# A nanobody against a Nonomuraea anti-sigma factor antagonist

An aspartate on a helix, flanked by leucine and valine, is the landmark of this site on an anti-sigma factor antagonist from Nonomuraea. The binder is a nanobody. None of its versions has been made or assayed, so all structures and binding effects here are computed predictions.

Target sequence, possibly one domain of the protein: MIVRPDGEGTVLLAGELDTLGARVLREHLESWFLRPSGRRLVLDASAVTFMDVAGLRVLVWAHERLGESGGELVLRRPAHPVLRLLDVCGPHGLVIDLD

Starting nanobody: QVQLVESGGGLVQAGGSLRLSCVVSGSESLFNIFGWYRQAPGKQRELVAAILGFGLALYVDSVKGRFTISKDNAKKTVYLQMNSLKPEDTADYFCNLGENIFSPKGVWGQGTQVTVSS

Computed backbone of the complex, before any changes:
């Protein structure tokens, strides 16, 4: 799992968002949340190759965490493995940007 | 072998409504992703809306709140309800059956023209 900042509140995700990938992502986002900005976080999920429930839980956690501070999480251009899991499990209020 | 046939296009005034249908024929079982795409003259074909196998519906920002994608698995039909139509919605509308909504391959229909007059 690769988590790469792309400036201006965008984070690029690549690889597998499984138990290990979810842990990597959570650690990056916890560090990101310690910074004073971050009203809007965009996760570009176009290069995610796999996602399971551990990955979904981290996305939901981040969504709720930002919502509590008046921010917004946007899941941008999610790859098919991400969409498949959201389809089966429900979107859980995640904001999806197809553009 | 699968075929898609779109229908329901036509001429409508701005603010009006149309319902597009995409009938799927052929033998197949369906974890299918269906997408509606549109292409205006001189422009690239663009995603409008998608519906996934378990019913998750997704929309591009330009149509959110105005368009609704749905499907009837028993009738093997995918619908696009288009409300509050604007002149910029004028395009050929195409149904697609595939696995990737951002790089659609697979089966396309022949399209149905929607023209929205001001």
């Amino acid at each position: 799992m690769i988590v790469r900042p792309d400036g201006e509140g965008t984070v690029l995700l690549a690889g597998e968002l499984d138990t290990l990938g979810a842990r990597v992502l959570r650690e990056h986002l916890e560090s990101w949340f310690l910074r004073p900005s971050g009203r809007r976080l965009v996760l570009d999920a176009s290069a995610v190759t796999f996602m399971d429930v551990a990955g979904l839980r981290v996305l939901v956690w981040a969504h709720e965490r930002l919502g509590e501070s008046g921010g917004e999480l946007v899941l941008r251009r999610p790859a098919h493995p991400v969409l498949r899991l959201l389809d089966v499990c429900g979107p859980h209020g995640l904001v999806i940007d197809l553009d | 072998q699968v075929q898609l046939v779109e229908s329901g296009g036509g001429l409508v005034q701005a603010g009006g409504s149309l319902r597009l249908s995409c009938v799927v024929s052929g033998s197949e079982s369906l974890f299918n992703i269906f997408g509606w795409y549109r292409q205006a003259p001189g422009k690239q074909r663009e995603l409008v809306a998608a519906i996934l196998g378990f019913g998750l519906a997704l929309y591009v920002d330009s149509v959110k709140g105005r368009f609704t994608i749905s499907k009837d698995n028993a009738k093997k039909t995918v619908y696009l309800q288009m409300n509050s139509l604007k002149p910029e919605d004028t395009a050929d509308y195409f149904c697609n059956l595939g696995e990737n909504i951002f790089s659609p391959k697979g089966v396309w229909g022949q399209g149905t023209q929607v023209t929205v007059s001001s």

Residues are numbered sequentially along each chain, not by an antibody scheme. The aspartate is the target's Asp87, which initially forms hydrogen bonds with the backbone of the binder's CDR2 loop at positions 53 to 56. CDR3 lies against the target's Arg77, Pro78, His80, Leu83 and Leu98. Each trial makes one replacement in the working design, the best sequence so far.

## Trial 1: leucine 58 to isoleucine

The binder's Leu58, in CDR2, touches the target's Leu83, Ile96 and Leu98. Under this replacement, predicted affinity moves downward. Ile58 reaches only Leu98, and the binder's Leu47 loses its contact with that residue. Isoleucine is equally hydrophobic but branches closer to the backbone, a shape that probably spans this patch less well. Leu58 stays.

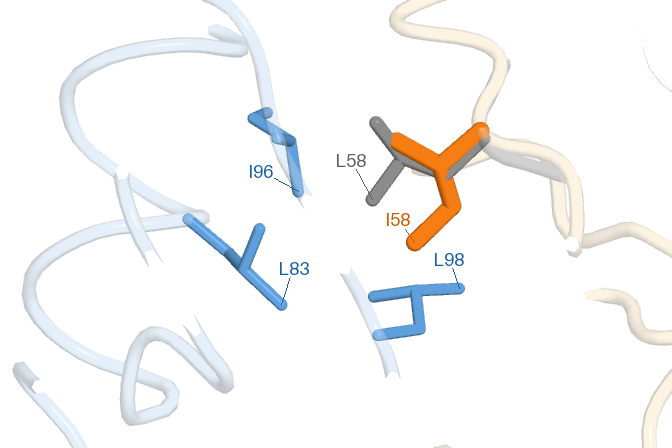
Leucine 58 to isoleucine near the target's Leu83, Ile96 and Leu98, with the old side chain gray, the new one orange and target residues blue. Here and below, any dashes link polar atoms that lie close in one sampled model; the description keeps to bonds found in a majority of the models.

## Trial 2: leucine 52 to serine

Leu52, also in CDR2, rests against the target's Leu83 and Asp87. Next to the working design, the serine variant is predicted to bind far worse. It has no reliable modelled pose, so its contacts cannot be read. A small polar side chain likely leaves Leu83 poorly covered, and the replacement is dropped.

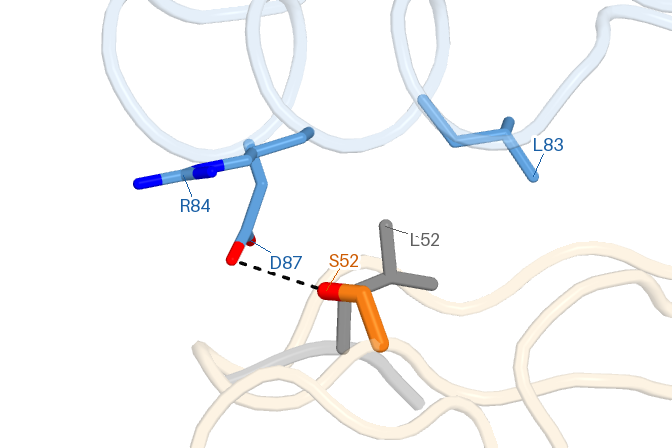
Leucine 52 to serine beside the target's Leu83, Arg84 and Asp87.

## Trial 3: phenylalanine 102 to leucine

In CDR3, Phe102 lies against the target's Arg77, Pro78 and Leu98. With leucine here, the binder is expected to bind less avidly. Leu102 only grazes Pro78, suggesting that it lacks the reach and flat face of an aromatic ring. The working design keeps Phe102.

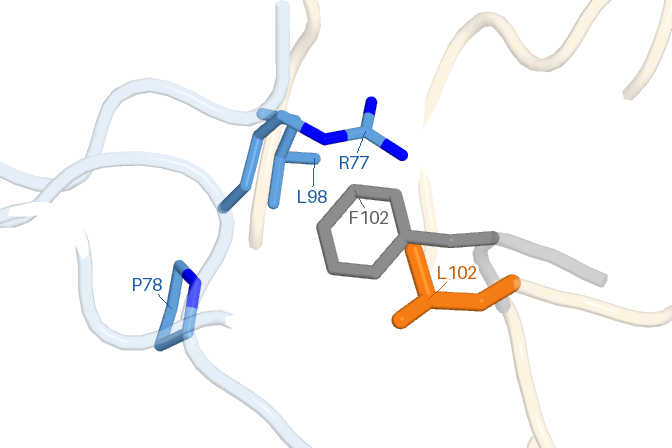
Phenylalanine 102 to leucine with the target's Arg77, Pro78 and Leu98.

## Trial 4: isoleucine 101 to phenylalanine

The neighboring Ile101 contacts the target's Leu83. One would expect the phenylalanine variant to bind more weakly than the working design. The ring adds the target's Leu98, and the binder's Lys64 gains a hydrogen bond to the target's Ile96 backbone. However, the binder's Ile33 and Glu99 let go of His80, and its Leu47 leaves Leu98. The extra bulk seems to shift the interface, so Ile101 remains.

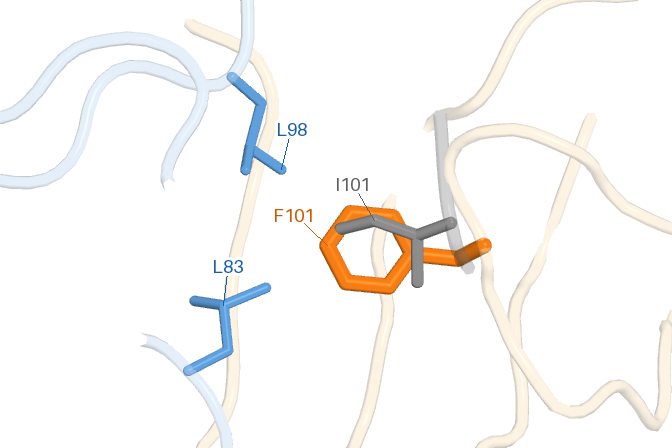
Isoleucine 101 to phenylalanine near the target's Leu83 and Leu98.

## Trial 5: glycine 55 to threonine

Gly55, in CDR2, forms a hydrogen bond to the target's Asp87 through its backbone. The predicted effect of threonine is unfavorable for binding. The bond survives, so the contacts do not explain the result. A side chain branched next to the backbone may strain the loop. Gly55 is retained.

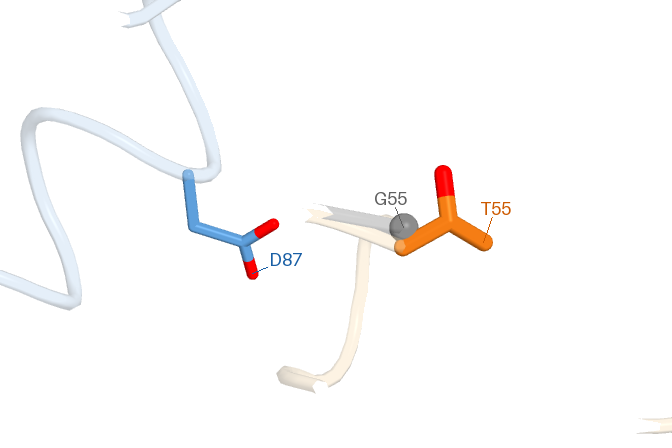
Glycine 55 to threonine beside the target's Asp87.

## Trial 6: glycine 55 to glutamate

The same glycine, with its backbone bond to Asp87, now becomes glutamate. Once this replacement is made, the predicted interaction is about as strong as in the working design. Glu55 keeps the bond and adds no contact. The position evidently tolerates a side chain, even an acidic one, which fits the idea that threonine's branching is the difficulty. With no gain, Gly55 stays.

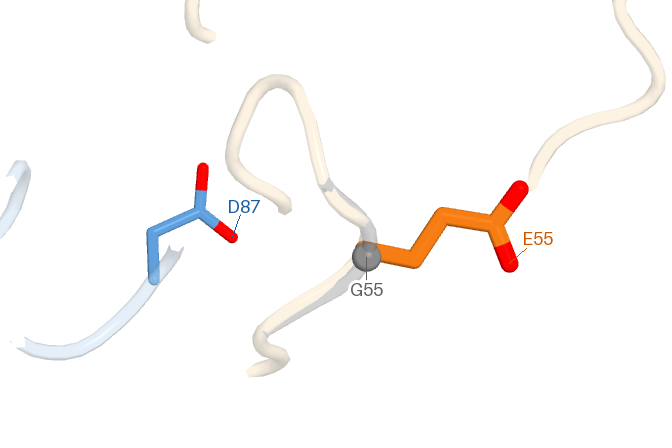
Glycine 55 to glutamate beside the target's Asp87.

## Trial 7: leucine 52 to glycine

This replacement removes the side chain that meets the target's Leu83 and Asp87. Under it, computed affinity moves sharply downward, and no dependable pose emerges. Together with the serine result, this suggests that position 52 needs hydrophobic bulk, although glycine may also loosen the loop. It is not carried forward.

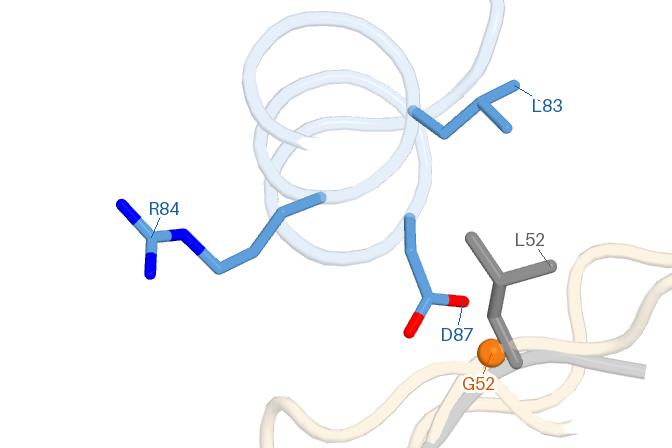
Leucine 52 to glycine near the target's Leu83, Arg84 and Asp87.

## Trial 8: leucine 52 to phenylalanine

Here an aromatic ring takes the place of Leu52 against the target's Leu83 and Asp87. Next to the working design, this variant is predicted to bind better. Phe52 touches the same residues, plausibly covering them more fully. Elsewhere, the binder's Lys64 gains a hydrogen bond to the target's Ile96 backbone, while its Ile33 leaves His80 and its Phe102 leaves Pro78. Phe52 enters the working design.

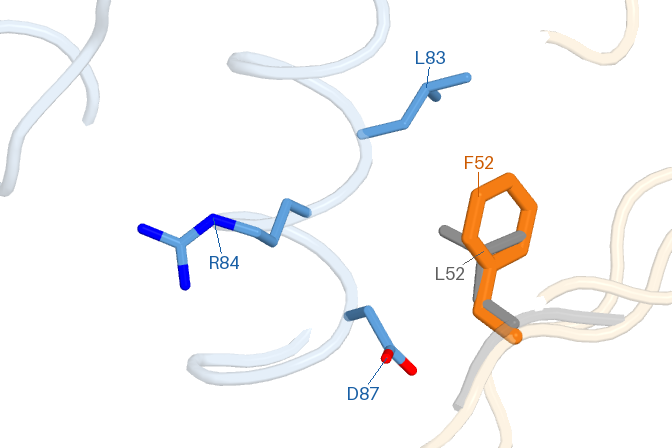
Leucine 52 to phenylalanine with the target's Leu83, Arg84 and Asp87.

## Trial 9: leucine 56 to phenylalanine

Leu56, in CDR2, touches the target's Leu86, Asp87 and Pro91, and its backbone bonds to Asp87. With phenylalanine, the modelled binder may well bind less avidly. Phe56 keeps all these contacts and also reaches Ile96, so they offer no explanation. The ring may simply fit less comfortably. Leu56 is kept.

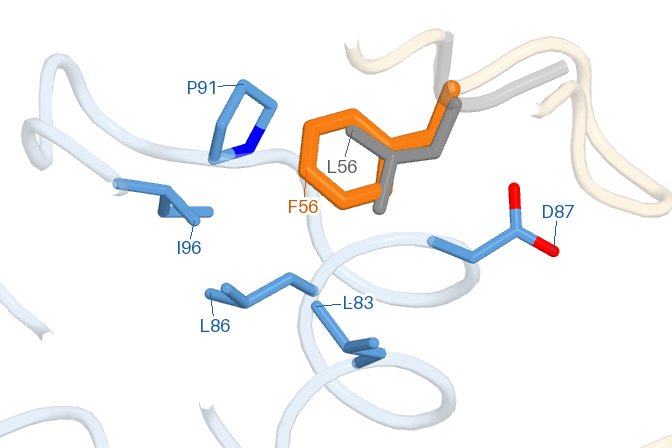
Leucine 56 to phenylalanine among the target's Leu86, Asp87, Pro91 and Ile96.

## Trial 10: phenylalanine 102 to leucine, alongside Phe52

In the current working design, Phe102 touches the target's Arg77 and Leu98. One would expect the leucine variant to bind much more weakly. Leu102 makes no consistent contact with the target, again suggesting that it is too small to bridge these residues. Phe102 stays.

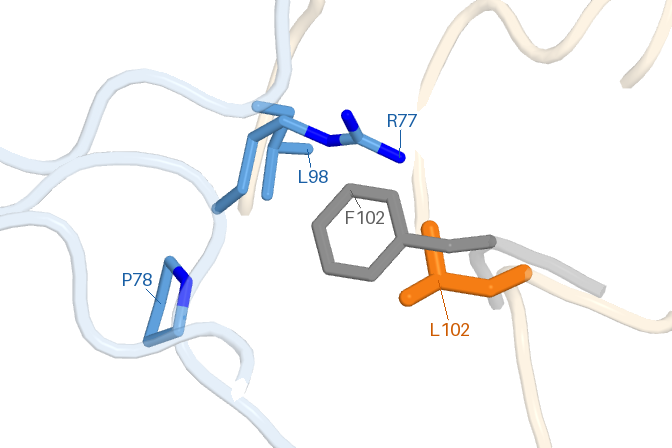
Phenylalanine 102 to leucine near the target's Arg77, Pro78 and Leu98.

## Trial 11: phenylalanine 54 to asparagine

Phe54, in CDR2, lies over the target's Asp87 and Val88 and bonds to Asp87 through its backbone. The computed effect of asparagine is strongly unfavorable for binding. Asn54 keeps its Asp87 contacts and adds a hydrogen bond to that residue's backbone, but loses Val88. The binder's Gly55 and Leu56 lose their bonds to Asp87, and Leu56 also leaves Leu86. A new contact between the binder's Val60 and the target's Asp99 does not compensate. The ring, which is retained, probably both covers Val88 and steadies the loop.

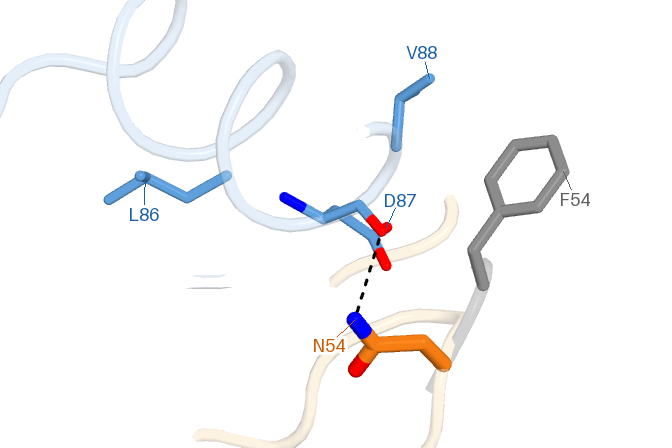
Phenylalanine 54 to asparagine beside the target's Leu86, Asp87 and Val88.

## Trial 12: phenylalanine 102 to glutamate

Glutamate replaces the ring that contacts the target's Arg77 and Leu98. Once this replacement is made, the predicted interaction is severely undermined, and the binder has no trustworthy pose. A salt bridge to Arg77 is conceivable, but the site appears to value a broad nonpolar surface more. Phe102 remains.

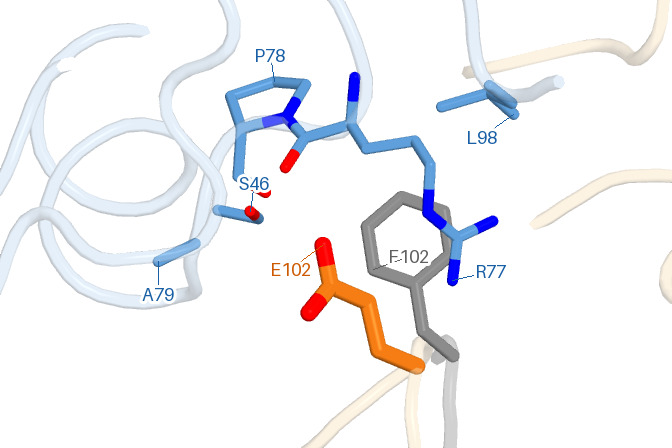
Phenylalanine 102 to glutamate, laid onto the earlier design's pose, near the target's Arg77, Pro78 and Leu98.

## Trial 13: phenylalanine 52 to tryptophan

Phe52 sits against the target's Leu83 and Asp87. Under the replacement with tryptophan, predicted affinity falls steeply, with no credible pose. The space here probably has a size limit: serine and glycine underfill it, leucine and phenylalanine fit, and tryptophan's fused rings crowd it. The working design keeps Phe52.

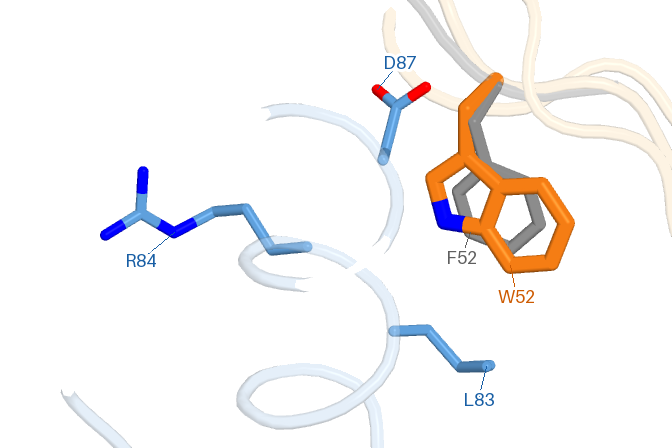
Phenylalanine 52 to tryptophan, laid onto the earlier design's pose, beside the target's Leu83, Arg84 and Asp87.

## Trial 14: isoleucine 101 to phenylalanine, alongside Phe52

Ile101 still contacts the target's Leu83. Next to the working design, the phenylalanine variant is predicted to bind far worse. Phe101 again adds Leu98, but the binder's Phe102 moves off Arg77 and Leu98 and onto Pro78, Ala79 and Leu83. The adjacent rings seem to compete for space. Ile101 stays.

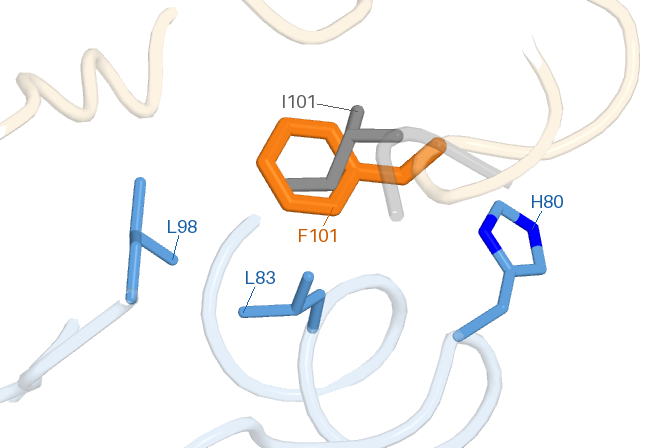
Isoleucine 101 to phenylalanine with the target's His80, Leu83 and Leu98.

## Trial 15: leucine 58 to lysine

Leu58 spans the target's Leu83, Ile96 and Leu98. With lysine, the binder is expected to bind far less avidly, and it cannot be placed with confidence. Burying a charge among these hydrophobic residues is likely costly. The replacement is set aside.

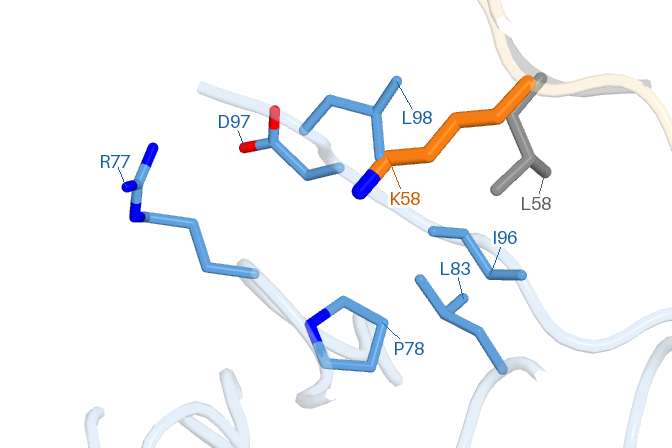
Leucine 58 to lysine, laid onto the earlier design's pose, near the target's Leu83, Ile96, Asp97 and Leu98.

## Trial 16: phenylalanine 102 to tryptophan

Phe102 bridges the target's Arg77 and Leu98. One would expect the tryptophan variant to bind more tightly than the working design. Trp102 keeps both contacts, adds Ala79 and forms a hydrogen bond to the Pro78 backbone. The binder's Asn100 now touches His80, while its Leu58 leaves Leu83. The larger ring and its NH donor plausibly suit this stretch of target loop. Trp102 is carried forward.

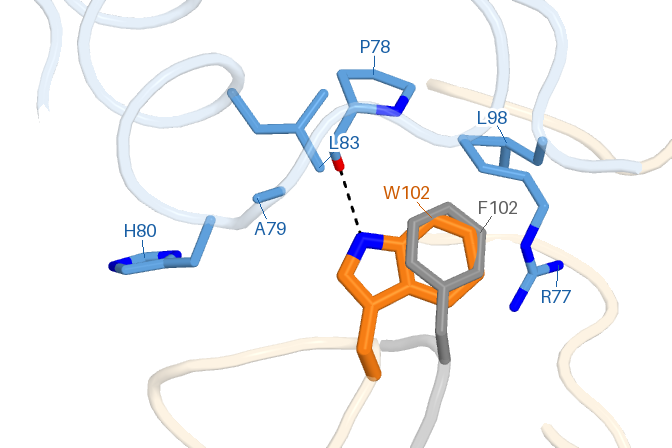
Phenylalanine 102 to tryptophan among the target's Arg77, Pro78, Ala79 and Leu98.

## The resulting design

The best design combines leucine 52 to phenylalanine with phenylalanine 102 to tryptophan. It is predicted to bind far better than the starting nanobody, with a confidently modelled interface.

Final sequence: QVQLVESGGGLVQAGGSLRLSCVVSGSESLFNIFGWYRQAPGKQRELVAAIFGFGLALYVDSVKGRFTISKDNAKKTVYLQMNSLKPEDTADYFCNLGENIWSPKGVWGQGTQVTVSS

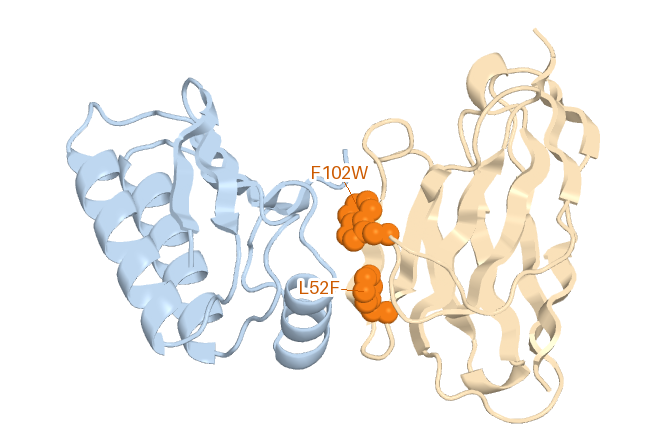
The whole final complex, with the target pale blue, the binder pale orange and side chains that differ from the start as orange spheres.

## What this target wants from a binder

The predictions favor a CDR2 backbone that bonds to the target's Asp87 through positions 53 to 56, surrounded by well-fitted hydrophobic side chains. Phenylalanine is preferred at binder position 52, against Leu83, and at 54, over Val88. Leucine suits 56, by Leu86 and Pro91, and 58, by Ile96 and Leu98. Position 55 accepts glycine or glutamate. In CDR3, the predictions favor isoleucine at 101, against Leu83, and a large aromatic at 102, with tryptophan the best tried between Arg77 and Leu98.

They disfavor small or polar replacements at 52 and 54, charges at 58 and 102, leucine at 102, and the early branching of threonine at 55 or isoleucine at 58. Extra bulk helps only where it fits: tryptophan at 52 and phenylalanine at 56 or 101 all lower predicted binding, even where the new ring touches more of the target.